Client: The target is the transcription regulator AsnC/Lrp ligand binding domain-containing protein from Actinomycetes.

Target sequence: MILGYHARIDPSMIGRAFEVHVEFELADQGKDTVEAFEAALVAFEQVVEARRMFGRPDYLALVAVADLPTYEQFMTRQLMALPGLGRLQSRFAMKTIKSEILST

Starting minibinder: GEILTAEYDGLSLSIYEYEDKDGIEYEISLTYYGANKESIEKVKKDALEKLKNVEDEEIKKEFIETIESILEALIEKQ

Here is the predicted structure of the unmutated complex.
């Protein structure tokens, strides 16, 4: 039995260990734009979690891919093409010396 | 804390350092909101100039490679 291991079973365990926290703000929050954005965002397999916020940012997402070059192509080709997108912020670790405390 | 921030119209790039008892993590924050190619190149130039102040050559090399890769991908998207 693995005690204490019950919150972090995700795709990163199978070769998508590079995680990026992404914030989105829409330039237009019309109903049709919001529906199109949300549908497109959740359709990406790389997006393992997505939340609509009641403040800024409009959305928080967790993206999991194999490595940084893969994220760069996903971001520029797919995320930046999302309908209604006004602002995109990516945060990712550049180098981790030790990660035991960073499990959250 | 913040190691650098480079910002020009439509793009902001920052590098942060997080230090705790178990080690150091470096994080990049890239915020894009409509930058054109000129603005991206200015951010790149400013970031690379600021990286000259980083004393650890191995980390500096990692920062340079990462920043060039990301910003060149954005430029090609333009």
């Amino acid at each position: 039995m693995i005690l204490g291991y019950h919150a972090r079973i995700d795709p990163s365990m199978i070769g998508r260990a590079f995680e990026v926290h992404v914030e989105f703000e829409l330039a237009d929050q019309g109903k049709d734009t919001v529906e199109a954005f949300e549908a497109a965002l959740v359709a990406f397999e790389q997006v393992v979690e997505a939340r609509r916020m009641f403040g800024r940012p409009d959305y928080l997402a967790l993206v999991a891919v194999a490595d940084l070059p893969t994220y760069e192509q996903f971001m520029t080709r797919q995320l930046m093409a999302l309908p209604g997108l006004g602002r995109l912020q990516s945060r990712f670790a550049m180098k981790t010396i030790k990660s035991e405390i960073l499990s959250t | 804390g913040e190691i650098l921030t480079a910002e020009y119209d439509g793009l902001s790039l920052s590098i942060y350092e997080y230090e705790d008892k178990d080690g150091i993590e470096y994080e990049i924050s890239l915020t894009y909101y409509g930058a054109n190619k000129e603005s991206i190149e200015k951010v790149k130039k400013d970031a690379l100039e600021k990286l000259k102040n980083v004393e650890d050559e191995e980390i500096k090399k990692e920062f340079i490679e990462t920043i060039e890769s990301i910003l060149e991908a954005l430029i090609e998207k333009q």

Consultant: Every structure and binding effect here is computed rather than measured.

Client: The first design swaps the binder's I28, on strand 3, which pairs backbones with target F92 and rests against F92 and M94. Is I28K likely to make the binder stickier?

Consultant: No, likely far less sticky. No reliable complex emerges, probably because lysine brings a charge into a greasy patch where burying it is costly.

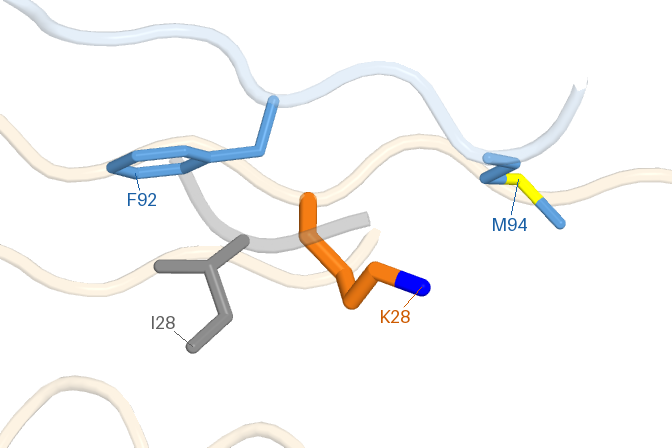
I28K beside target F92 and M94, with the old side chain gray, the new one orange and target residues blue. The close-ups each come from a single predicted structure, whose polar contacts are dashed; the description keeps to bonds found in a majority of the models.

Client: Binder loop residue D22 grazes target K98, and K77, on binder helix 2, leans on target T76 and M80. Can D22N with K77L be regarded as beneficial?

Consultant: No, the pair is predicted to be highly detrimental. The binder's placement becomes uncertain. Both swaps remove a charge, but neither can be blamed alone.

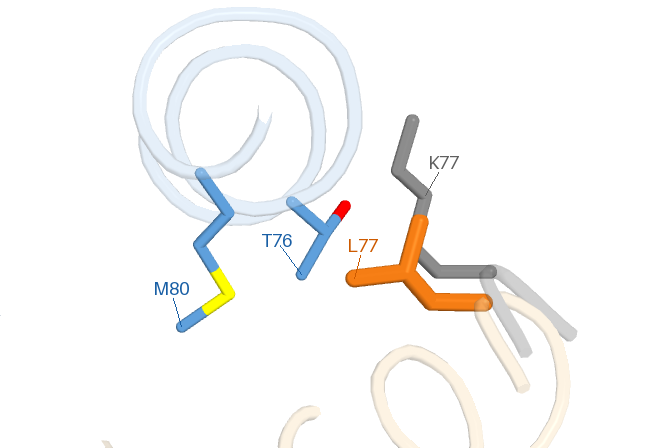
K77L with target T76 and M80.

Client: Binder I24 makes a backbone hydrogen bond with target I97. Tell me whether I24Q binds better or worse than the incumbent, still the starting design.

Consultant: Worse, by prediction. Q24 only brushes target T96, and binder E25 and T66 lose their respective contacts with target A93 and M94. Isoleucine favors strands and may hold this end in place better.

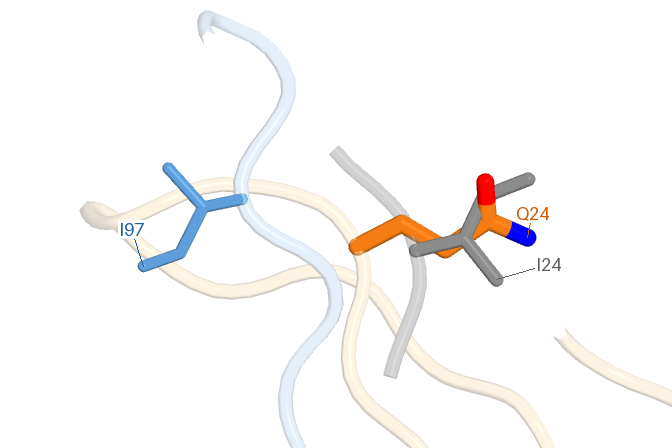
I24Q near target I97.

Client: Binder Y26 pairs with the backbone of target M94 and K95, while binder I59 just reaches K95. Is binding diminished with Y26G and I59V?

Consultant: Yes, predicted binding is greatly diminished, with no dependable docking. Flexible glycine could loosen the pairing strand, though I59V may contribute too.

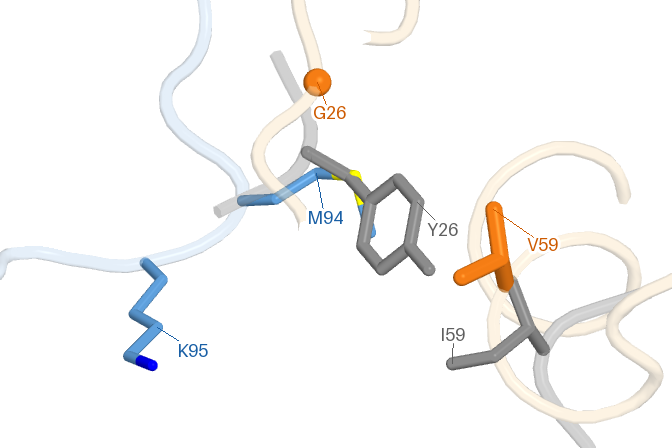
Y26G and I59V with target M94 and K95.

Client: Binder E25 touches target A93, and binder L30 touches target M75 while pairing with S90. Which way do E25P and L30M shift affinity?

Consultant: Downward; affinity likely drops sharply, and no clear bound arrangement remains. Proline lacks an amide hydrogen and may distort the strand, but its effect cannot be separated from methionine's.

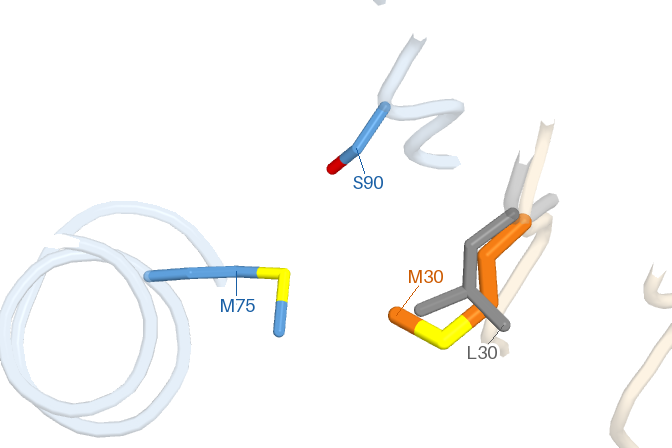
L30M beside target M75 and S90.

Client: Back to binder I24, paired with target I97, and binder I28, against target F92 and M94. Are I24L and I28Q likely to make it stickier?

Consultant: No, likely much less sticky, without a convincing complex. Polar glutamine may suit that patch as poorly as lysine does, although I24L clouds the comparison.

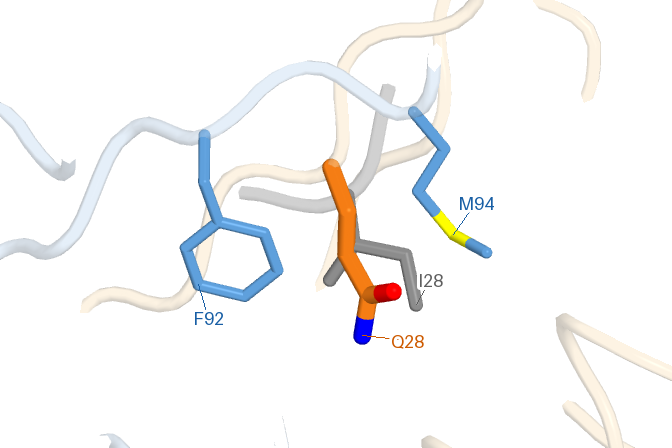
I28Q with target F92 and M94.

Client: Can L30R, replacing the binder leucine that meets target M75 and S90, be regarded as beneficial?

Consultant: No, it is expected to be very detrimental. The binder finds no settled position, plausibly because a long, charged arginine fits badly beside a nonpolar methionine.

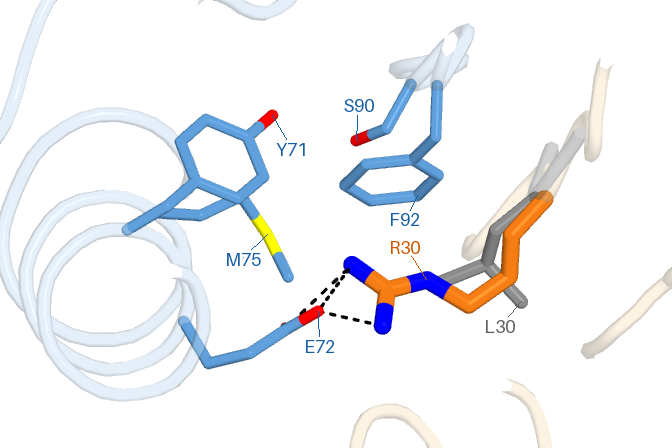
L30R among target Y71, E72, M75, S90 and F92.

Client: Binder Y32 lies against target M80 and pairs backbones with L88. Does Y32Q bind better or worse than the incumbent?

Consultant: Far worse in the prediction, which gives no trustworthy complex. Glutamine can make the same backbone bonds, so the missing aromatic surface is the likelier cause.

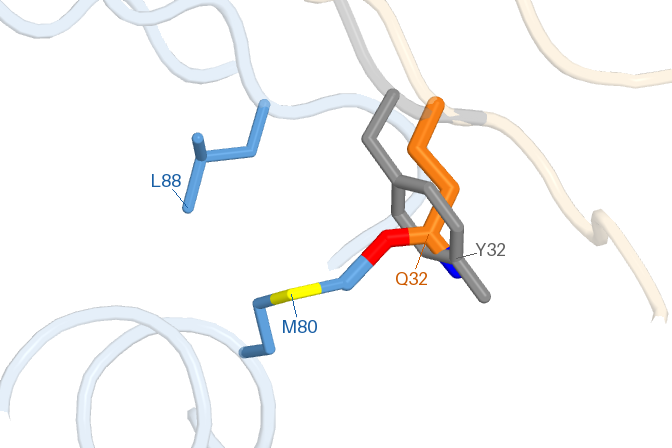
Y32Q beside target M80 and L88.

Client: T66, on binder helix 2, sits against target L68 and M94. Is binding diminished in the T66Y design?

Consultant: Yes, modelled binding is severely diminished. The docking is unresolved; tyrosine may simply be too large for the space between helix and target.

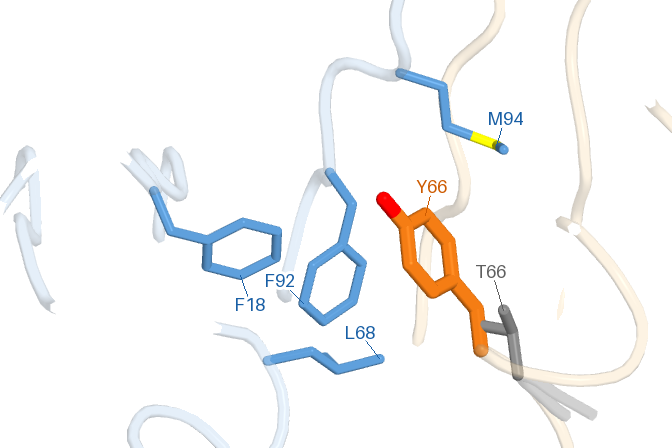
T66Y with target F18, L68, F92 and M94.

Client: Binder E25 rests on target A93. Predict the direction in which E25F shifts affinity.

Consultant: Downward; affinity likely falls steeply. No credible bound structure results, and the original contact does not explain why.

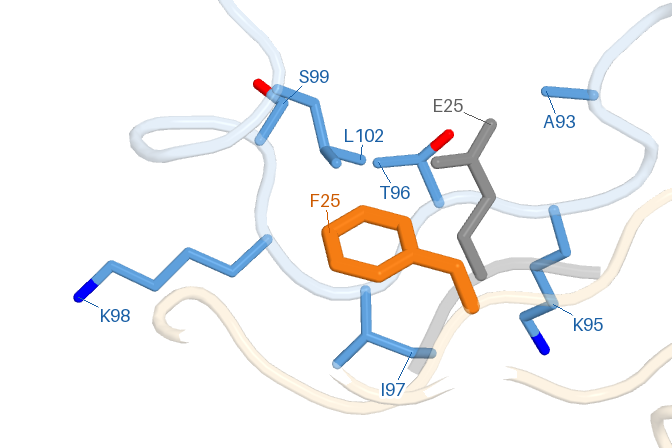
E25F laid onto the earlier design's pose, near target A93, K95, T96 and I97.

Client: Is T66I, at that binder threonine facing target L68 and M94, likely to make it stickier?

Consultant: Yes, likely far stickier, and this becomes the incumbent. I66 keeps both contacts and adds target F92. Isoleucine retains threonine's branched shape while trading the hydroxyl for hydrocarbon, which seems to fill this oily patch without tyrosine's bulk.

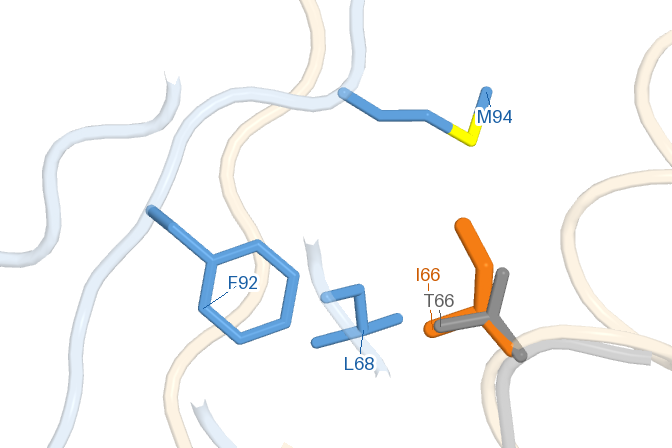
T66I with target L68, F92 and M94.

Client: Binder I70 contacts target L68, E72 and F92, with a backbone hydrogen bond to E72. Can I70Y be regarded as beneficial?

Consultant: No, it is predicted to be strongly detrimental. Y70 keeps that bond, touches target M75, S90 and F92, and hydrogen bonds to S90, but leaves L68. Binder L30 shifts from target M75 to F92, and binder T31 loses its hydrogen bond to target Q89. The ring apparently disturbs the neighboring strand's fit.

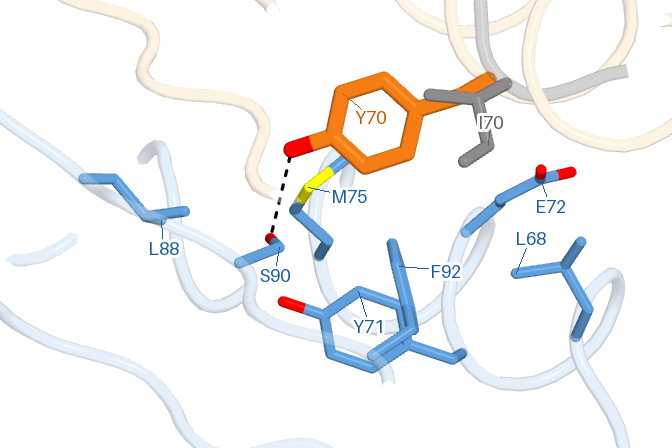
I70Y among target L68, E72, M75, S90 and F92.

Client: Binder L74 nestles against target M80. Tell me whether L74E binds better or worse than the incumbent.

Consultant: Much worse, as computed, with no well-defined complex. Glutamate presumably prefers water to the methionine surface that leucine covers.

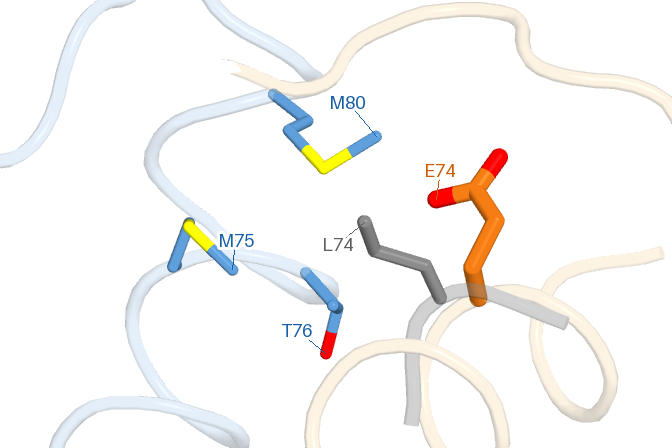
L74E laid onto the earlier design's pose, beside target M75, T76 and M80.

Client: Is binding diminished when I70A trims the binder side chain touching target L68, E72 and F92?

Consultant: Yes, expected binding is greatly diminished, and the binder cannot be placed reliably. Alanine probably leaves a hollow. Taken with tyrosine, that suggests this position needs a middling size.

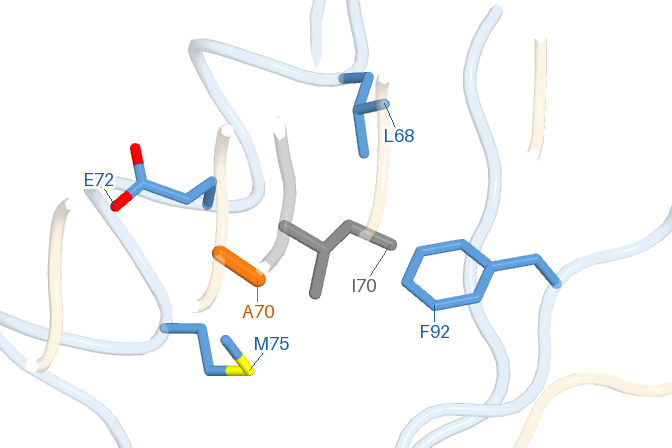
I70A with target L68, E72, M75 and F92.

Client: Binder S69 hydrogen bonds to target E72, and binder A73 skims target E72 and T76. Which way do S69V and A73G shift affinity?

Consultant: Upward; affinity likely rises, and both swaps join T66I in the incumbent. V69 lies against target L68 and E72, G73 remains at the fringe, and binder I70 gains target Y71. The hydrogen bonds from binder positions 69 and 70 to E72 go, as do binder E25's contact with target A93 and binder L30's with target M75. Added nonpolar packing may outweigh those losses, but neither swap earns separate credit.

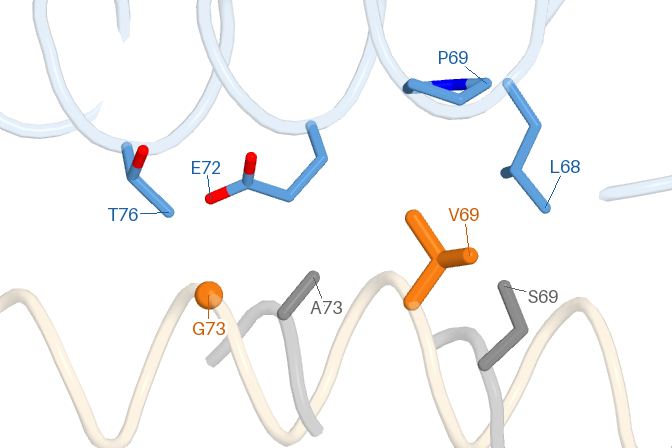
S69V and A73G with target L68, P69, E72 and T76.

Client: Binder G73 hardly reaches target E72 and T76. Is G73E likely to make it stickier?

Consultant: No, likely far less sticky. The new glutamate forms a salt bridge with target R77 but presses against negatively charged E72. Binder I70 loses target Y71, and binder L74 loses target M75. Repulsion and crowding seem to cost more than the bridge returns.

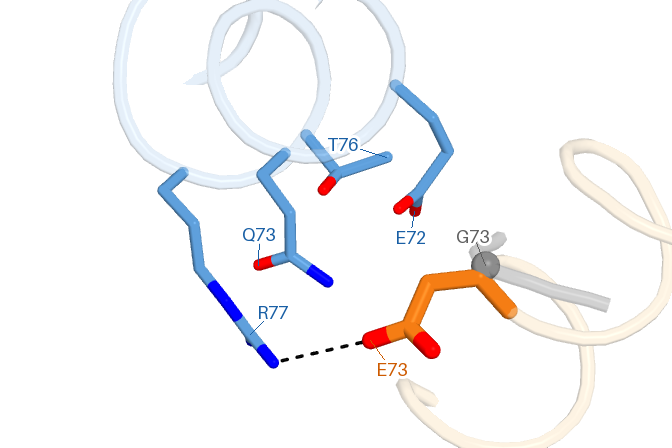
G73E near target E72, Q73, T76 and R77.

Client: Binder V69 covers target L68 and E72. Can V69P be regarded as beneficial?

Consultant: No, the predicted effect is very detrimental. P69 merely grazes E72, and binder I70 loses target Y71. Proline probably strains the helix as well as giving up valine's packing.

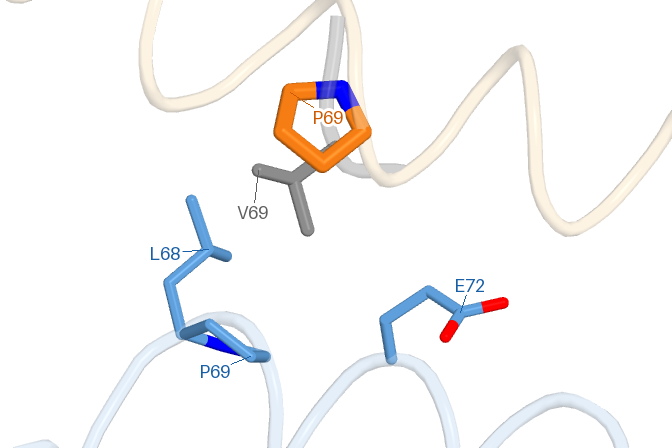
V69P beside target L68, P69 and E72.

Client: In the incumbent, binder I28 meets target F92 through both packing and backbone pairing. Does I28L bind better or worse?

Consultant: Better, by prediction, so it is carried forward. L28 makes the same contacts, which leaves the gain unexplained. Leucine stays hydrophobic, unlike lysine or glutamine, and its different branching may fit the ring more comfortably.

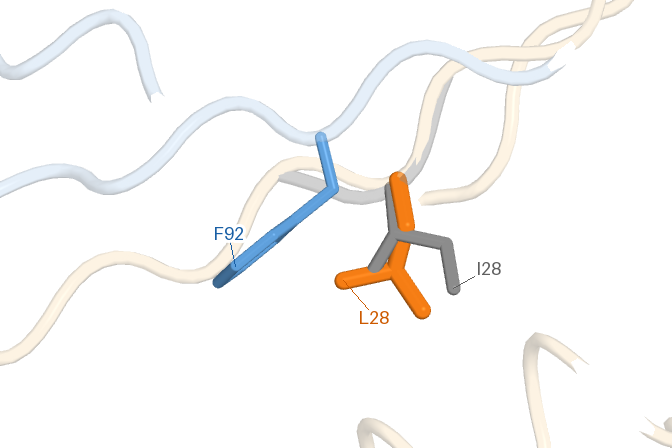
I28L beside target F92.

Client: Binder L28 sits on target F92, and binder I66 on target L68, F92 and M94. Is binding diminished with L28V and I66F?

Consultant: Yes, modelled binding is diminished. V28 keeps F92 and adds M94, while F66 keeps L68 and F92 but loses M94. Binder L30, T31 and V69 gain target M75, R87 and P69, respectively, yet binder E27, E62 and E65 lose packing against target R91, L68 and M94 between them. Redistributing bulk may shift the fit, with either swap responsible.

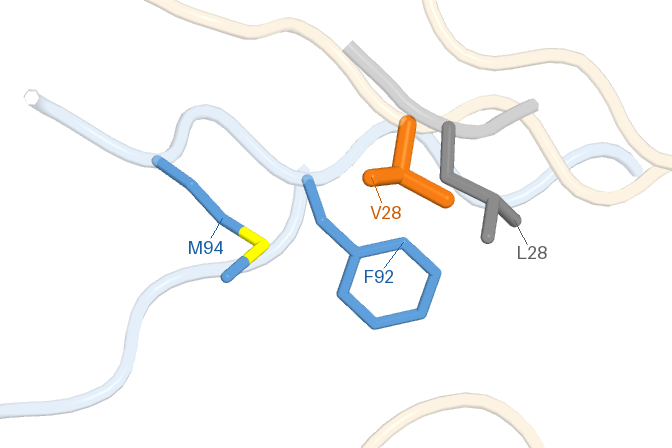
L28V with target F92 and M94.

Client: Which design comes out best overall?

Consultant: The one carrying I28L, T66I, S69V and A73G, predicted to bind far better than the start, with a confidently modelled interface.

Final sequence: GEILTAEYDGLSLSIYEYEDKDGIEYELSLTYYGANKESIEKVKKDALEKLKNVEDEEIKKEFIEIIEVILEGLIEKQ

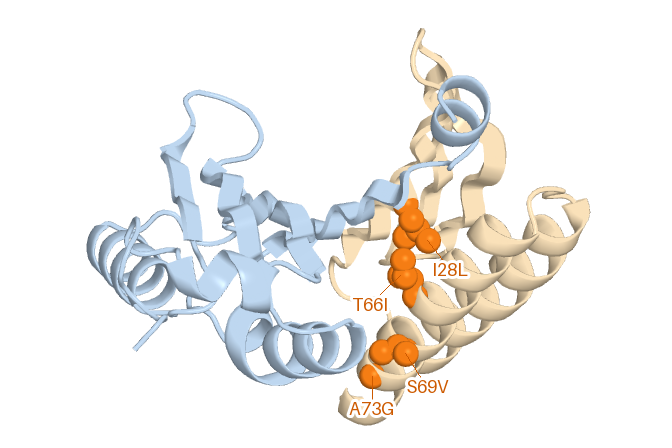
The final complex, with the target pale blue, the binder pale orange and side chains differing from the start as orange spheres.

Client: So what does this target want from a binder?

Consultant: The predictions favor a strand and a helix working together. Binder I24, Y26, L28, L30 and Y32 pair with the backbone of target T96, M94, F92, S90 and L88, in that order. Leucine is favored at binder 28 and 30, tyrosine at 32 and isoleucine at 24. Between them, binder E27 forms a salt bridge with target R91, and binder S29 and T31 hydrogen bond to target Q89.

On the helix, they favor medium aliphatic side chains: binder I66 and I70 over target L68 and F92, binder L74 over target M75 and M80, and binder V69 together with G73. They disfavor charge at binder 28, 30 and 74, glutamate at 73, tyrosine at 66 or 70, alanine at 70, phenylalanine at 25 and proline at 69. A new hydrogen bond or salt bridge does not appear worth disturbing that hydrophobic fit.